Interviewer: The target is UPF0235 protein H7Z11_02255, from Leptolyngbyaceae: MSILSVKVKPNARQQAMLYEDDGSLTVQLKASPVDGKANQELIQLLAEAFDVPKASVRIKTGSASKLKRIEIDR

The starting nanobody, numbered sequentially along its chain, is: QVQLQESGGGLVQAGGSLRLSCAASGYKYSFLRMGWYRQAPGKEREFVAAISIGGRTNYADSVKGRFTISRDNAKNTVYLQMNSLKPEDTAVYYCAARGIGEDFPDYWGQGTQVTVSS

A model of the two together, with the target as the first chain:
């Protein structure tokens, strides 16, 4: 199990990820933050990137914030 | 603008080891996958190993147990430790990287020659 600090940038033209020197992750998402769409895209993108099922990716804190703590079971 | 530069290739005796490195420049994001392919003369380019941004590795059957891939995500750098080298490992080894999304093409290095002699 891993805990990630993630900064989300919604409404981007392109999906992207950037690992920072401190081990945190900045993630660009195409979806708007409305109705949980950005959170859904984030979970799917992280599951794909970390090669785990979507159920293994959970937002621990910051569900309504662009600064999130993400738990990944792997 | 995006460049992948391989290093560490060369001539080595069978049973020996080499460590390949590939450093990326000009790309402002982390690559989703980085990996290595190889091409021997007269043959198709074949997959060797890959590592995802999350650290999951994948190897061709022919190199499992002998080669180890690793990466440094903050530096966009990938490594291939090649042990117990065999003459059939002789090839040009290419670094490859893929960004996230369909709008980002695959990126390839120029290749580095690995020659394994008996």
């Amino acid at each position: 199990m891993s805990i990630l600090s993630v900064k989300v940038k919604p409404n981007a033209r392109q999906q992207a990820m950037l690992y920072e020197d401190d081990g945190s992750l900045t993630v660009q998402l195409k979806a708007s933050p409305v109705d949980g769409k950005a959170n859904q895209e984030l979970i799917q993108l992280l599951a794909e990137a970390f090669d785990v099922p979507k159920a293994s990716v959970r937002i621990k804190t910051g569900s309504a914030s662009k600064l999130k703590r993400i738990e990944i079971d792997r | 603008q995006v460049q992948l530069q391989e290093s560490g290739g060369g001539l080595v005796q069978a049973g020996g080891s080499l460590r390949l490195s590939c450093a990326a420049s000009g790309y402002k994001y982390s690559f989703l996958r980085m990996g290595w392919y190889r091409q021997a003369p007269g043959k198709e380019r074949e997959f060797v190993a890959a590592i995802s941004i999350g650290g999951r590795t994948n190897y061709a059957d022919s190199v499992k147990g002998r080669f180890t891939i690793s990466r440094d995500n903050a530096k966009n750098t990938v490594y291939l430790q090649m042990n117990s080298l065999k003459p059939e490992d002789t090839a040009v080894y290419y670094c490859a990287a893929r960004g996230i999304g369909e709008d980002f093409p695959d990126y390839w290095g120029q290749g580095t020659q690995v020659t394994v002699s008996s």

Designer: Every verdict on binding, like every structure, comes from computation rather than measurement.

Interviewer: Would Ser30Asn, in the binder's CDR1, help or hurt the interaction?

Designer: Neither, really, in the prediction. Like serine, asparagine makes a backbone-to-backbone hydrogen bond with target Met17 and bonds to the backbone of Tyr19 on the same strand. It adds packing against target Leu18, while binder Arg33 gains a salt bridge to target Asp51 and binder Ile100 reaches target Leu45. The extra contacts bring no clear benefit, so the starting design remains the parent.

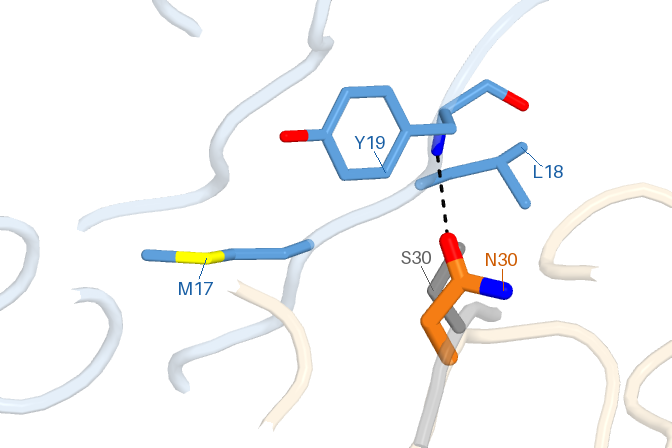
Ser30Asn, with the old side chain gray, the new one orange, and target Met17, Leu18 and Tyr19 blue. In every panel, a dashed line is a polar contact in that particular model; a bond that most other predictions lack is treated as absent in the text.

Interviewer: Is Pro105Lys, in CDR3, predicted to improve on the parent?

Designer: No, it is a predicted step backward and is dropped. Neither residue keeps a contact with the target, although binder Phe104 now rests against target Glu48. Proline restricts the backbone, so it may help shape the loop.

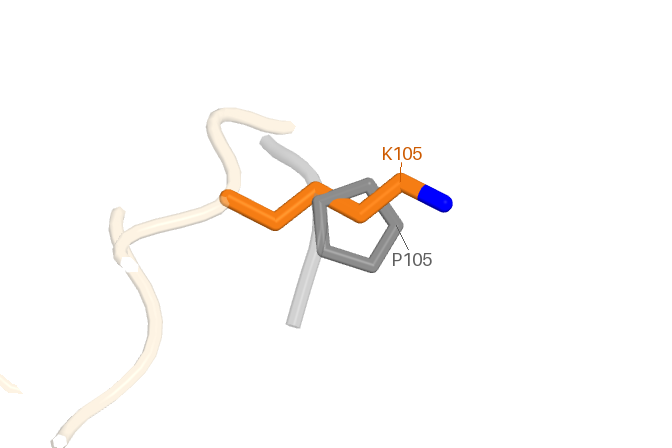
Pro105Lys, with no target residue near enough to draw.

Interviewer: In which direction, if any, does binding move with Ser30Gly and Gly54Gln?

Designer: Sharply downward, by prediction, so the parent stays. In the parent, Ser30 bonds to the target strand and the backbone of Gly54, in CDR2, bonds to target Arg74. The candidate cannot be placed reliably, so its contacts are unknown. Glycine may loosen CDR1, or glutamine may crowd CDR2.

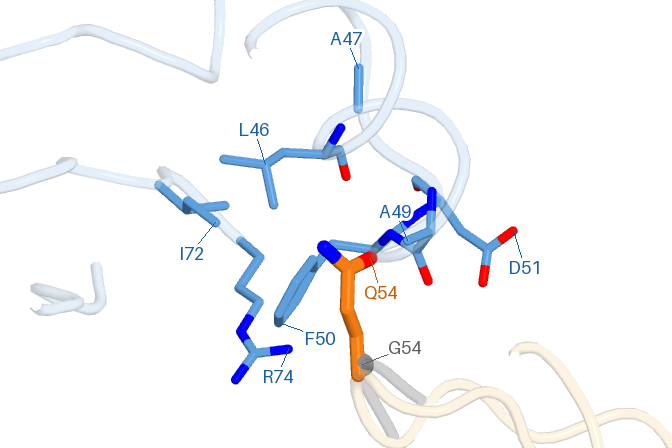
Gly54Gln laid onto the parent's pose, near target Ala49, Phe50, Asp51 and Arg74.

Interviewer: In your opinion, does a candidate with Leu32Ile, Ser52Tyr, Ile100Asp and Asp103Leu bind any differently from the parent?

Designer: It is predicted to bind more poorly and is set aside. The parent's Leu32 lies against target Ala49, its Ser52 bonds to target Asp51, and its Ile100 covers target Ala16 and Met17; its Asp103 has no lasting partner. The new arrangement is uncertain. A charged aspartate on that nonpolar patch is a plausible cost, but no swap is isolated.

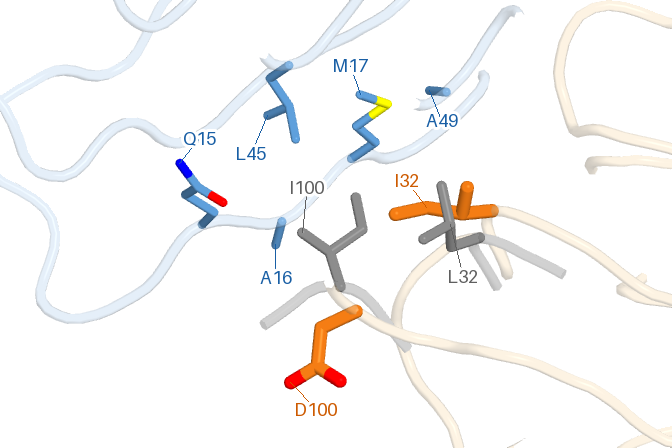
Ile100Asp and Leu32Ile, with target Ala16, Met17, Leu45 and Ala49.

Interviewer: What do Ser30Asn, Leu32Ala, Ser52Ala and Ile100Phe do to binding?

Designer: They strengthen predicted binding, and this candidate becomes the parent. Where isoleucine met target Ala16 and Met17, Phe100 also reaches target Gln15 and the helix residues Leu45 and Ala49. A broad aromatic ring seems suited to spanning the nonpolar surface between strand and helix. Binder Asn30 again adds target Leu18, and binder Asp103 gains a salt bridge to target Lys30.

There are losses too: binder position 32 leaves target Ala49, position 52 gives up its bond to target Asp51, and binder Ile53 leaves target Met17. Ser30Asn alone is neutral, but the credit here belongs to the group.

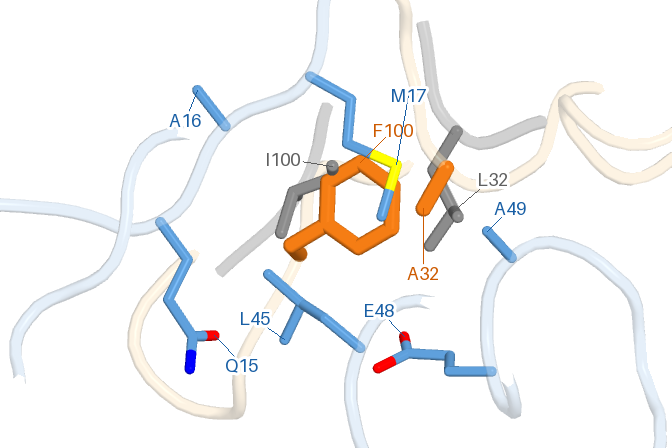
Ile100Phe and Leu32Ala, with target Gln15, Ala16, Met17, Leu45, Glu48 and Ala49.

Interviewer: Would you label Phe104Tyr a gain, a loss or neutral?

Designer: Neutral, as modelled, and it is not kept. The parent's Phe104, in CDR3, leans on Gln14 in a target loop, whereas tyrosine only grazes target Gln14 and Gln15. Binder Ile53 recovers its contact with target Met17, but the added hydroxyl finds no hydrogen bond across the interface.

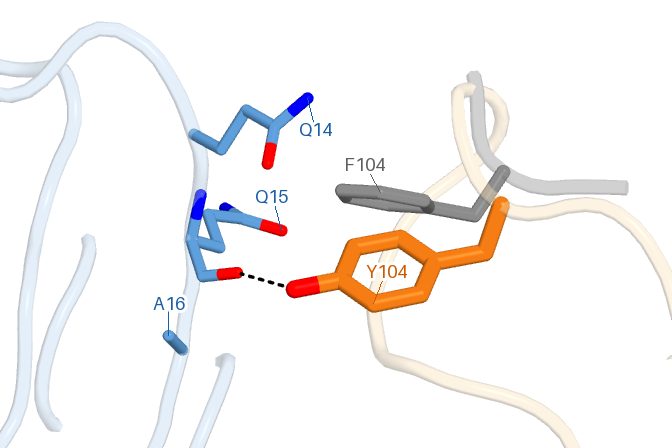
Phe104Tyr, with target Gln14, Gln15 and Ala16.

Interviewer: Would Asn30Asp, Arg33Lys, Gly54Leu and Phe100Tyr together help or hurt?

Designer: They hurt badly in the prediction, and none is carried forward. In the parent, Asn30 holds the target strand, Arg33 brushes target Asp51, and Phe100 fills the nonpolar patch. The backbone of its Gly54 bonds to target Arg74 and to the backbone of target Ala49. No dependable arrangement emerges for the candidate. Leucine may not fit that close approach, or tyrosine's hydroxyl may be costly to bury.

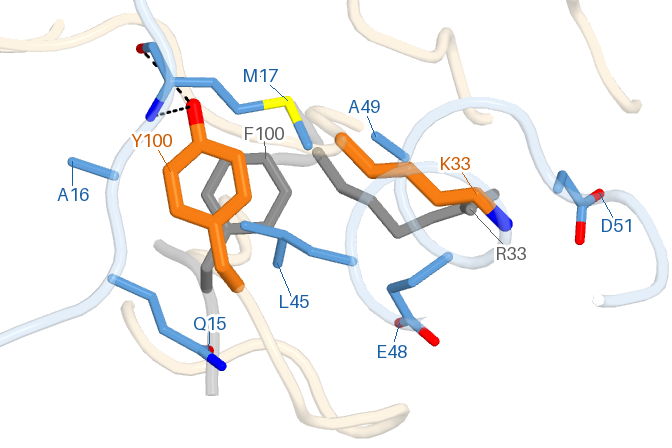
Phe100Tyr and Arg33Lys, with target Met17, Leu45, Ala49 and Asp51.

Interviewer: Is the candidate with Tyr29Leu and Ala32His an improvement?

Designer: No, it is a large predicted step backward, so the parent stands. Binder Tyr29 sits against target Ala16 and Gln28 and hydrogen-bonds to the latter, while binder Ala32 has no stable contact. Leucine lacks both ring and hydroxyl, and histidine adds bulk. Either could matter, but the modelled complex is too uncertain to say.

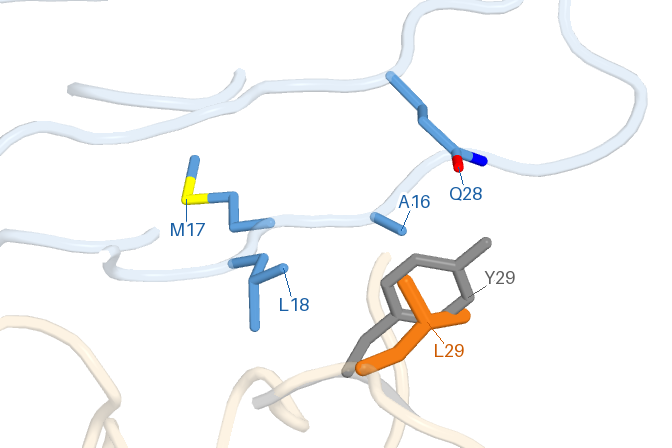
Tyr29Leu, with target Ala16, Met17, Leu18 and Gln28.

Interviewer: Which way, if any, does binding go with Lys28Arg, Tyr29Phe, Ala52Asn and Ile53Pro?

Designer: Steeply downward, as computed, and all are discarded. The parent's Lys28 and Ala52 only skim the target, but its Tyr29 bonds to target Gln28 and its Ile53 nestles against target Tyr19 and Ala49. Phenylalanine cannot make that bond, and proline removes a backbone NH and could distort CDR2. Without a trustworthy placement, these remain guesses.

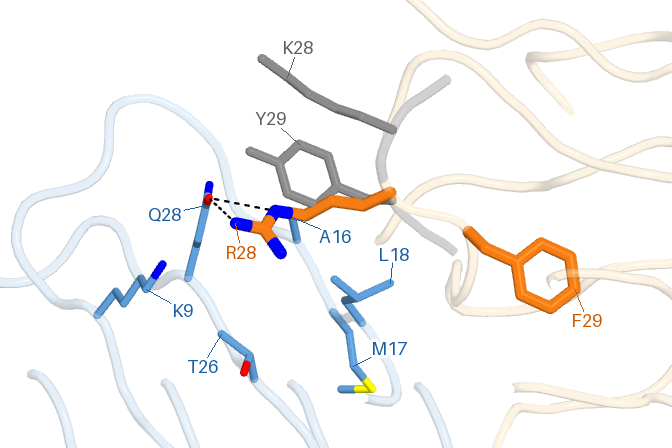
Tyr29Phe and Lys28Arg, with target Ala16, Met17, Leu18 and Gln28.

Interviewer: What is your view of Ile53Leu: weaker than the parent, stronger or comparable?

Designer: It is predicted to bind more strongly and becomes the parent. Leucine keeps isoleucine's contacts with target Tyr19 and Ala49, adds target Met17, and forms a backbone-to-backbone hydrogen bond with Ala49. Binder Phe100 also extends to target Glu48.

This swap comes alone, so it earns the credit. The two side chains are the same size, but leucine branches farther from the backbone, which may let CDR2 settle against the helix while the side chain reaches the strand.

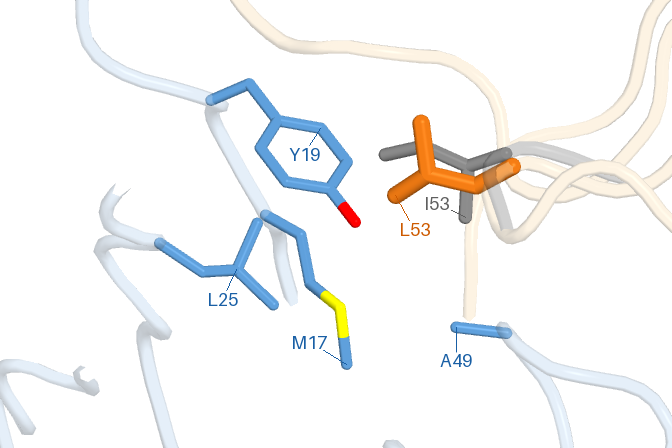
Ile53Leu, with target Met17, Tyr19, Leu25 and Ala49.

Interviewer: What do Tyr29Trp and Gly55Ser do to binding?

Designer: Nothing notable; predicted binding holds steady, and the parent is unchanged. Tryptophan keeps the packing with target Ala16 and Gln28 and spreads onto target Met17 and Leu18, but loses the hydrogen bond to Gln28. The larger ring may make up for that loss. Binder position 55 has no persistent contact either way.

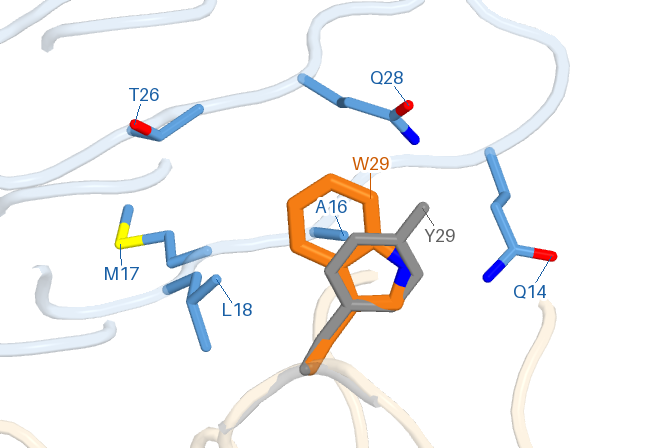
Tyr29Trp, with target Ala16, Met17, Leu18 and Gln28.

Interviewer: Is Arg56Ser, in CDR2, a gain, a loss or neutral?

Designer: Neutral in the prediction, so arginine stays. Arginine lies along target Asp51 and bonds to its backbone, and serine also touches and hydrogen-bonds to Asp51. Despite the acidic neighbor, a positive charge seems unnecessary here.

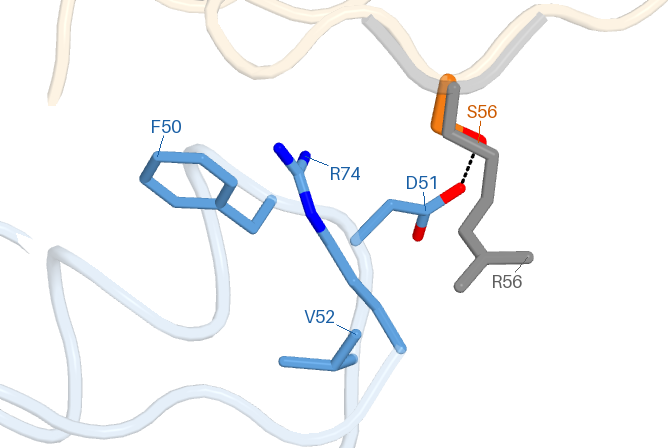
Arg56Ser, with target Phe50, Asp51, Val52 and Arg74.

Interviewer: Would Glu102Pro and Phe104Gly, both in CDR3, help or hurt?

Designer: They help, according to the prediction, and both enter the parent. Direct contacts explain little: glutamate has no regular partner and proline just brushes target Gln15, while glycine gives up phenylalanine's faint touch on target Gln14. Nearby, however, the backbone of binder Gly101 gains a hydrogen bond to Glu48 in the target helix. A rigid proline and a flexible glycine may together reshape the loop to allow it.

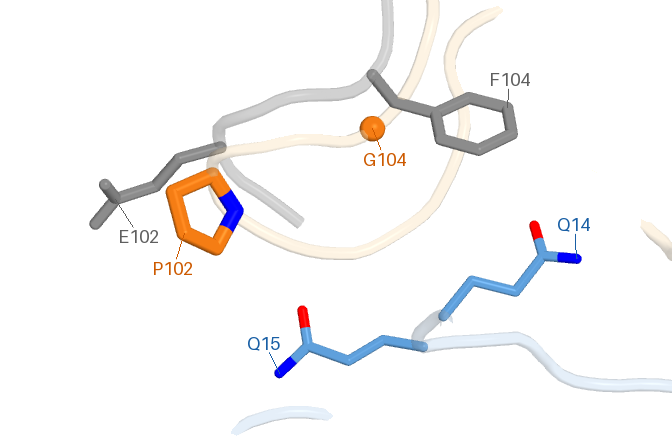
Phe104Gly and Glu102Pro, with target Gln14 and Gln15.

Interviewer: Do Asn30Asp, Ala32Leu, Phe100Val and Gly104Tyr improve on that parent?

Designer: No, they are a predicted step backward and are left behind. Asp30 preserves asparagine's strand contacts, Leu32 adds target Ala49 to alanine's contact with target Glu48, and Tyr104 gains a bond to target Gln14. But Val100 falls short of target Glu48 and Ala49, and binder Gly101 loses its bond to Glu48. CDR3's reduced hold on the helix may outweigh the additions, though valine cannot be singled out.

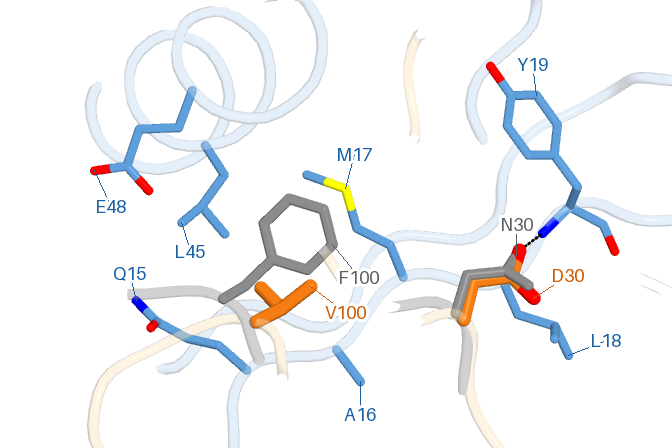
Phe100Val and Asn30Asp, with target Met17, Leu18, Tyr19, Leu45 and Glu48.

Interviewer: For Gly99Glu, what is the direction of any change?

Designer: There is no directional change in predicted binding, and glycine is retained. Glycine grazes target Glu48; glutamate grazes both that and target Gln14. Binder Asp103 loses its salt bridge to target Lys30, which suggests that this pairing is not essential.

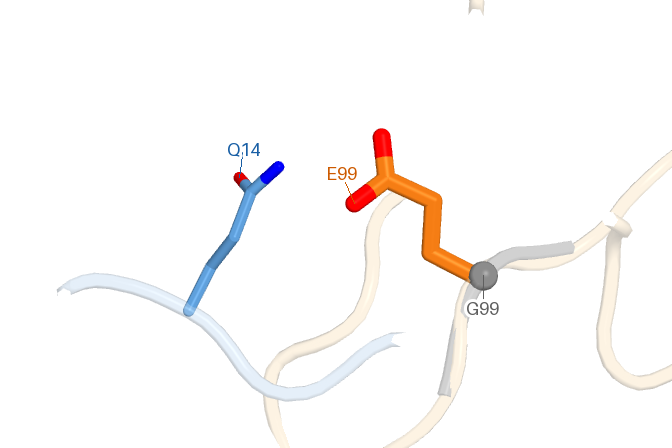
Gly99Glu, with target Gln14.

Interviewer: How do you think Asn30Gly with Gly54Ser compares with the parent?

Designer: It is expected to bind far more poorly, so the parent stays. Gly30 keeps the backbone bond to target Met17 but loses target Leu18 and Tyr19. Ser54 keeps the backbone bond to target Ala49, adds a further bond there and touches target Phe50, yet loses target Arg74. Binder Leu53 also loses its bond to Ala49, and binder Phe100 slips off target Gln15.

Every candidate that replaces Gly54 fares far worse, suggesting that a side chain there disturbs CDR2. Each also changes position 30, however, so the effects are not separated.

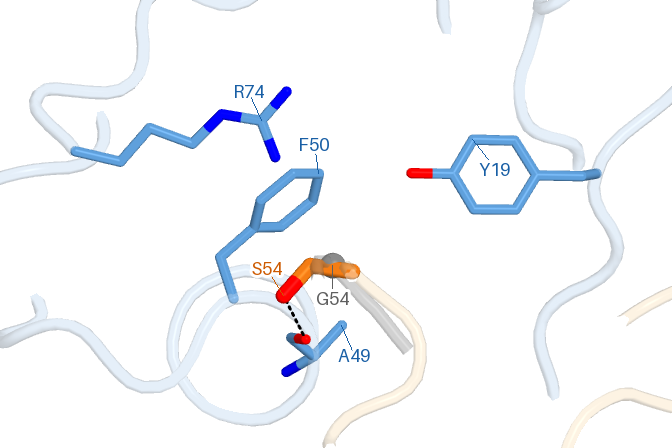
Gly54Ser, with target Tyr19, Ala49, Phe50 and Arg74.

Interviewer: What do Arg56Asn and Asp103Arg do to binding?

Designer: They weaken modelled binding and are not adopted. Asn56 stays against target Asp51, trading arginine's bond to that backbone for bonds to target Arg74 and the backbone of target Phe50. Arg103 loses the salt bridge to target Lys30 and finds no replacement. Since Gly99Glu loses that bridge harmlessly, the cost may come from placing a positive charge near the lysine, or from the swap at 56.

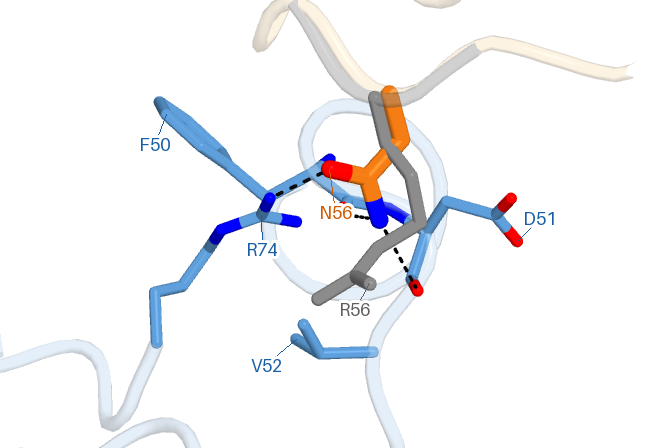
Arg56Asn, with target Phe50, Asp51, Val52 and Arg74.

Interviewer: On the present parent, is Pro105Lys a gain, a loss or neutral?

Designer: A large predicted loss, so proline stays. Again neither residue holds the target directly. Binder Tyr29 picks up target Met17, but binder Phe100 loses target Gln15 and Ala16, and binder Gly101 loses its bond to target Glu48. The swap hurts in both backgrounds, which suggests that proline supports the shape of CDR3 from outside the interface.

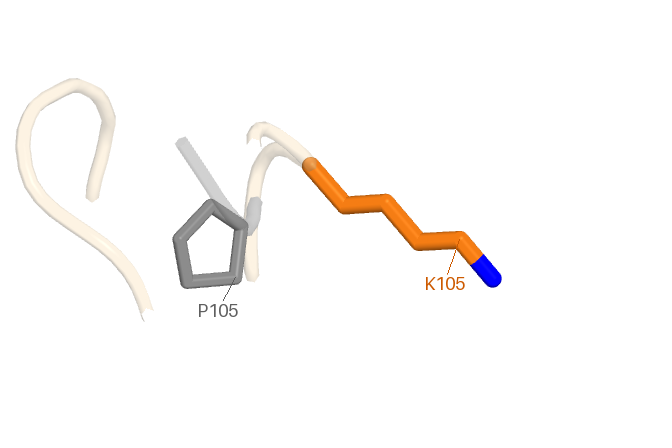
Pro105Lys, with no target residue within drawing distance.

Interviewer: Which design comes out best overall?

Designer: The one carrying Ser30Asn, Leu32Ala, Ser52Ala, Ile53Leu, Ile100Phe, Glu102Pro and Phe104Gly. It is predicted to bind far better than the start, with a confidently modelled interface. Its sequence is: QVQLQESGGGLVQAGGSLRLSCAASGYKYNFARMGWYRQAPGKEREFVAAIALGGRTNYADSVKGRFTISRDNAKNTVYLQMNSLKPEDTAVYYCAARGFGPDGPDYWGQGTQVTVSS

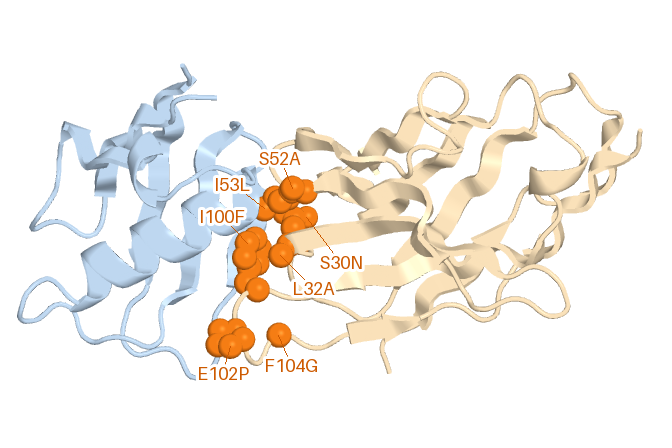
The final complex, with the target pale blue, the binder pale orange and the side chains that differ from the start as orange spheres.

Interviewer: What does this target want from a binder?

Designer: The predictions favor hydrophobic side chains that span the target's strand around Met17 and its helix around Ala49: leucine at binder position 53 and, on evidence from grouped swaps, phenylalanine at 100. Hydrogen bonds involving backbone atoms surround them, from binder Asn30 to target Met17 and Tyr19, from binder Leu53 and Gly54 to target Ala49, from Gly54 to target Arg74, and from binder Gly101 to target Glu48.

On the binder, position 29 accepts tyrosine or tryptophan, 30 serine or asparagine, and 56 arginine or serine, while alanine suffices at 32 and 52. Salt bridges from binder Arg33 to target Asp51 and from binder Asp103 to target Lys30 appear secondary. Loop shape seems to matter, with Pro102 and Gly104 favored as a pair and Pro105 worth keeping.

The predictions argue most directly against lysine at 105. With less certainty, because the swaps come in groups, they also disfavor replacing Gly54, or putting glycine at 30, proline at 53, a small or charged residue at 100, or arginine at 103.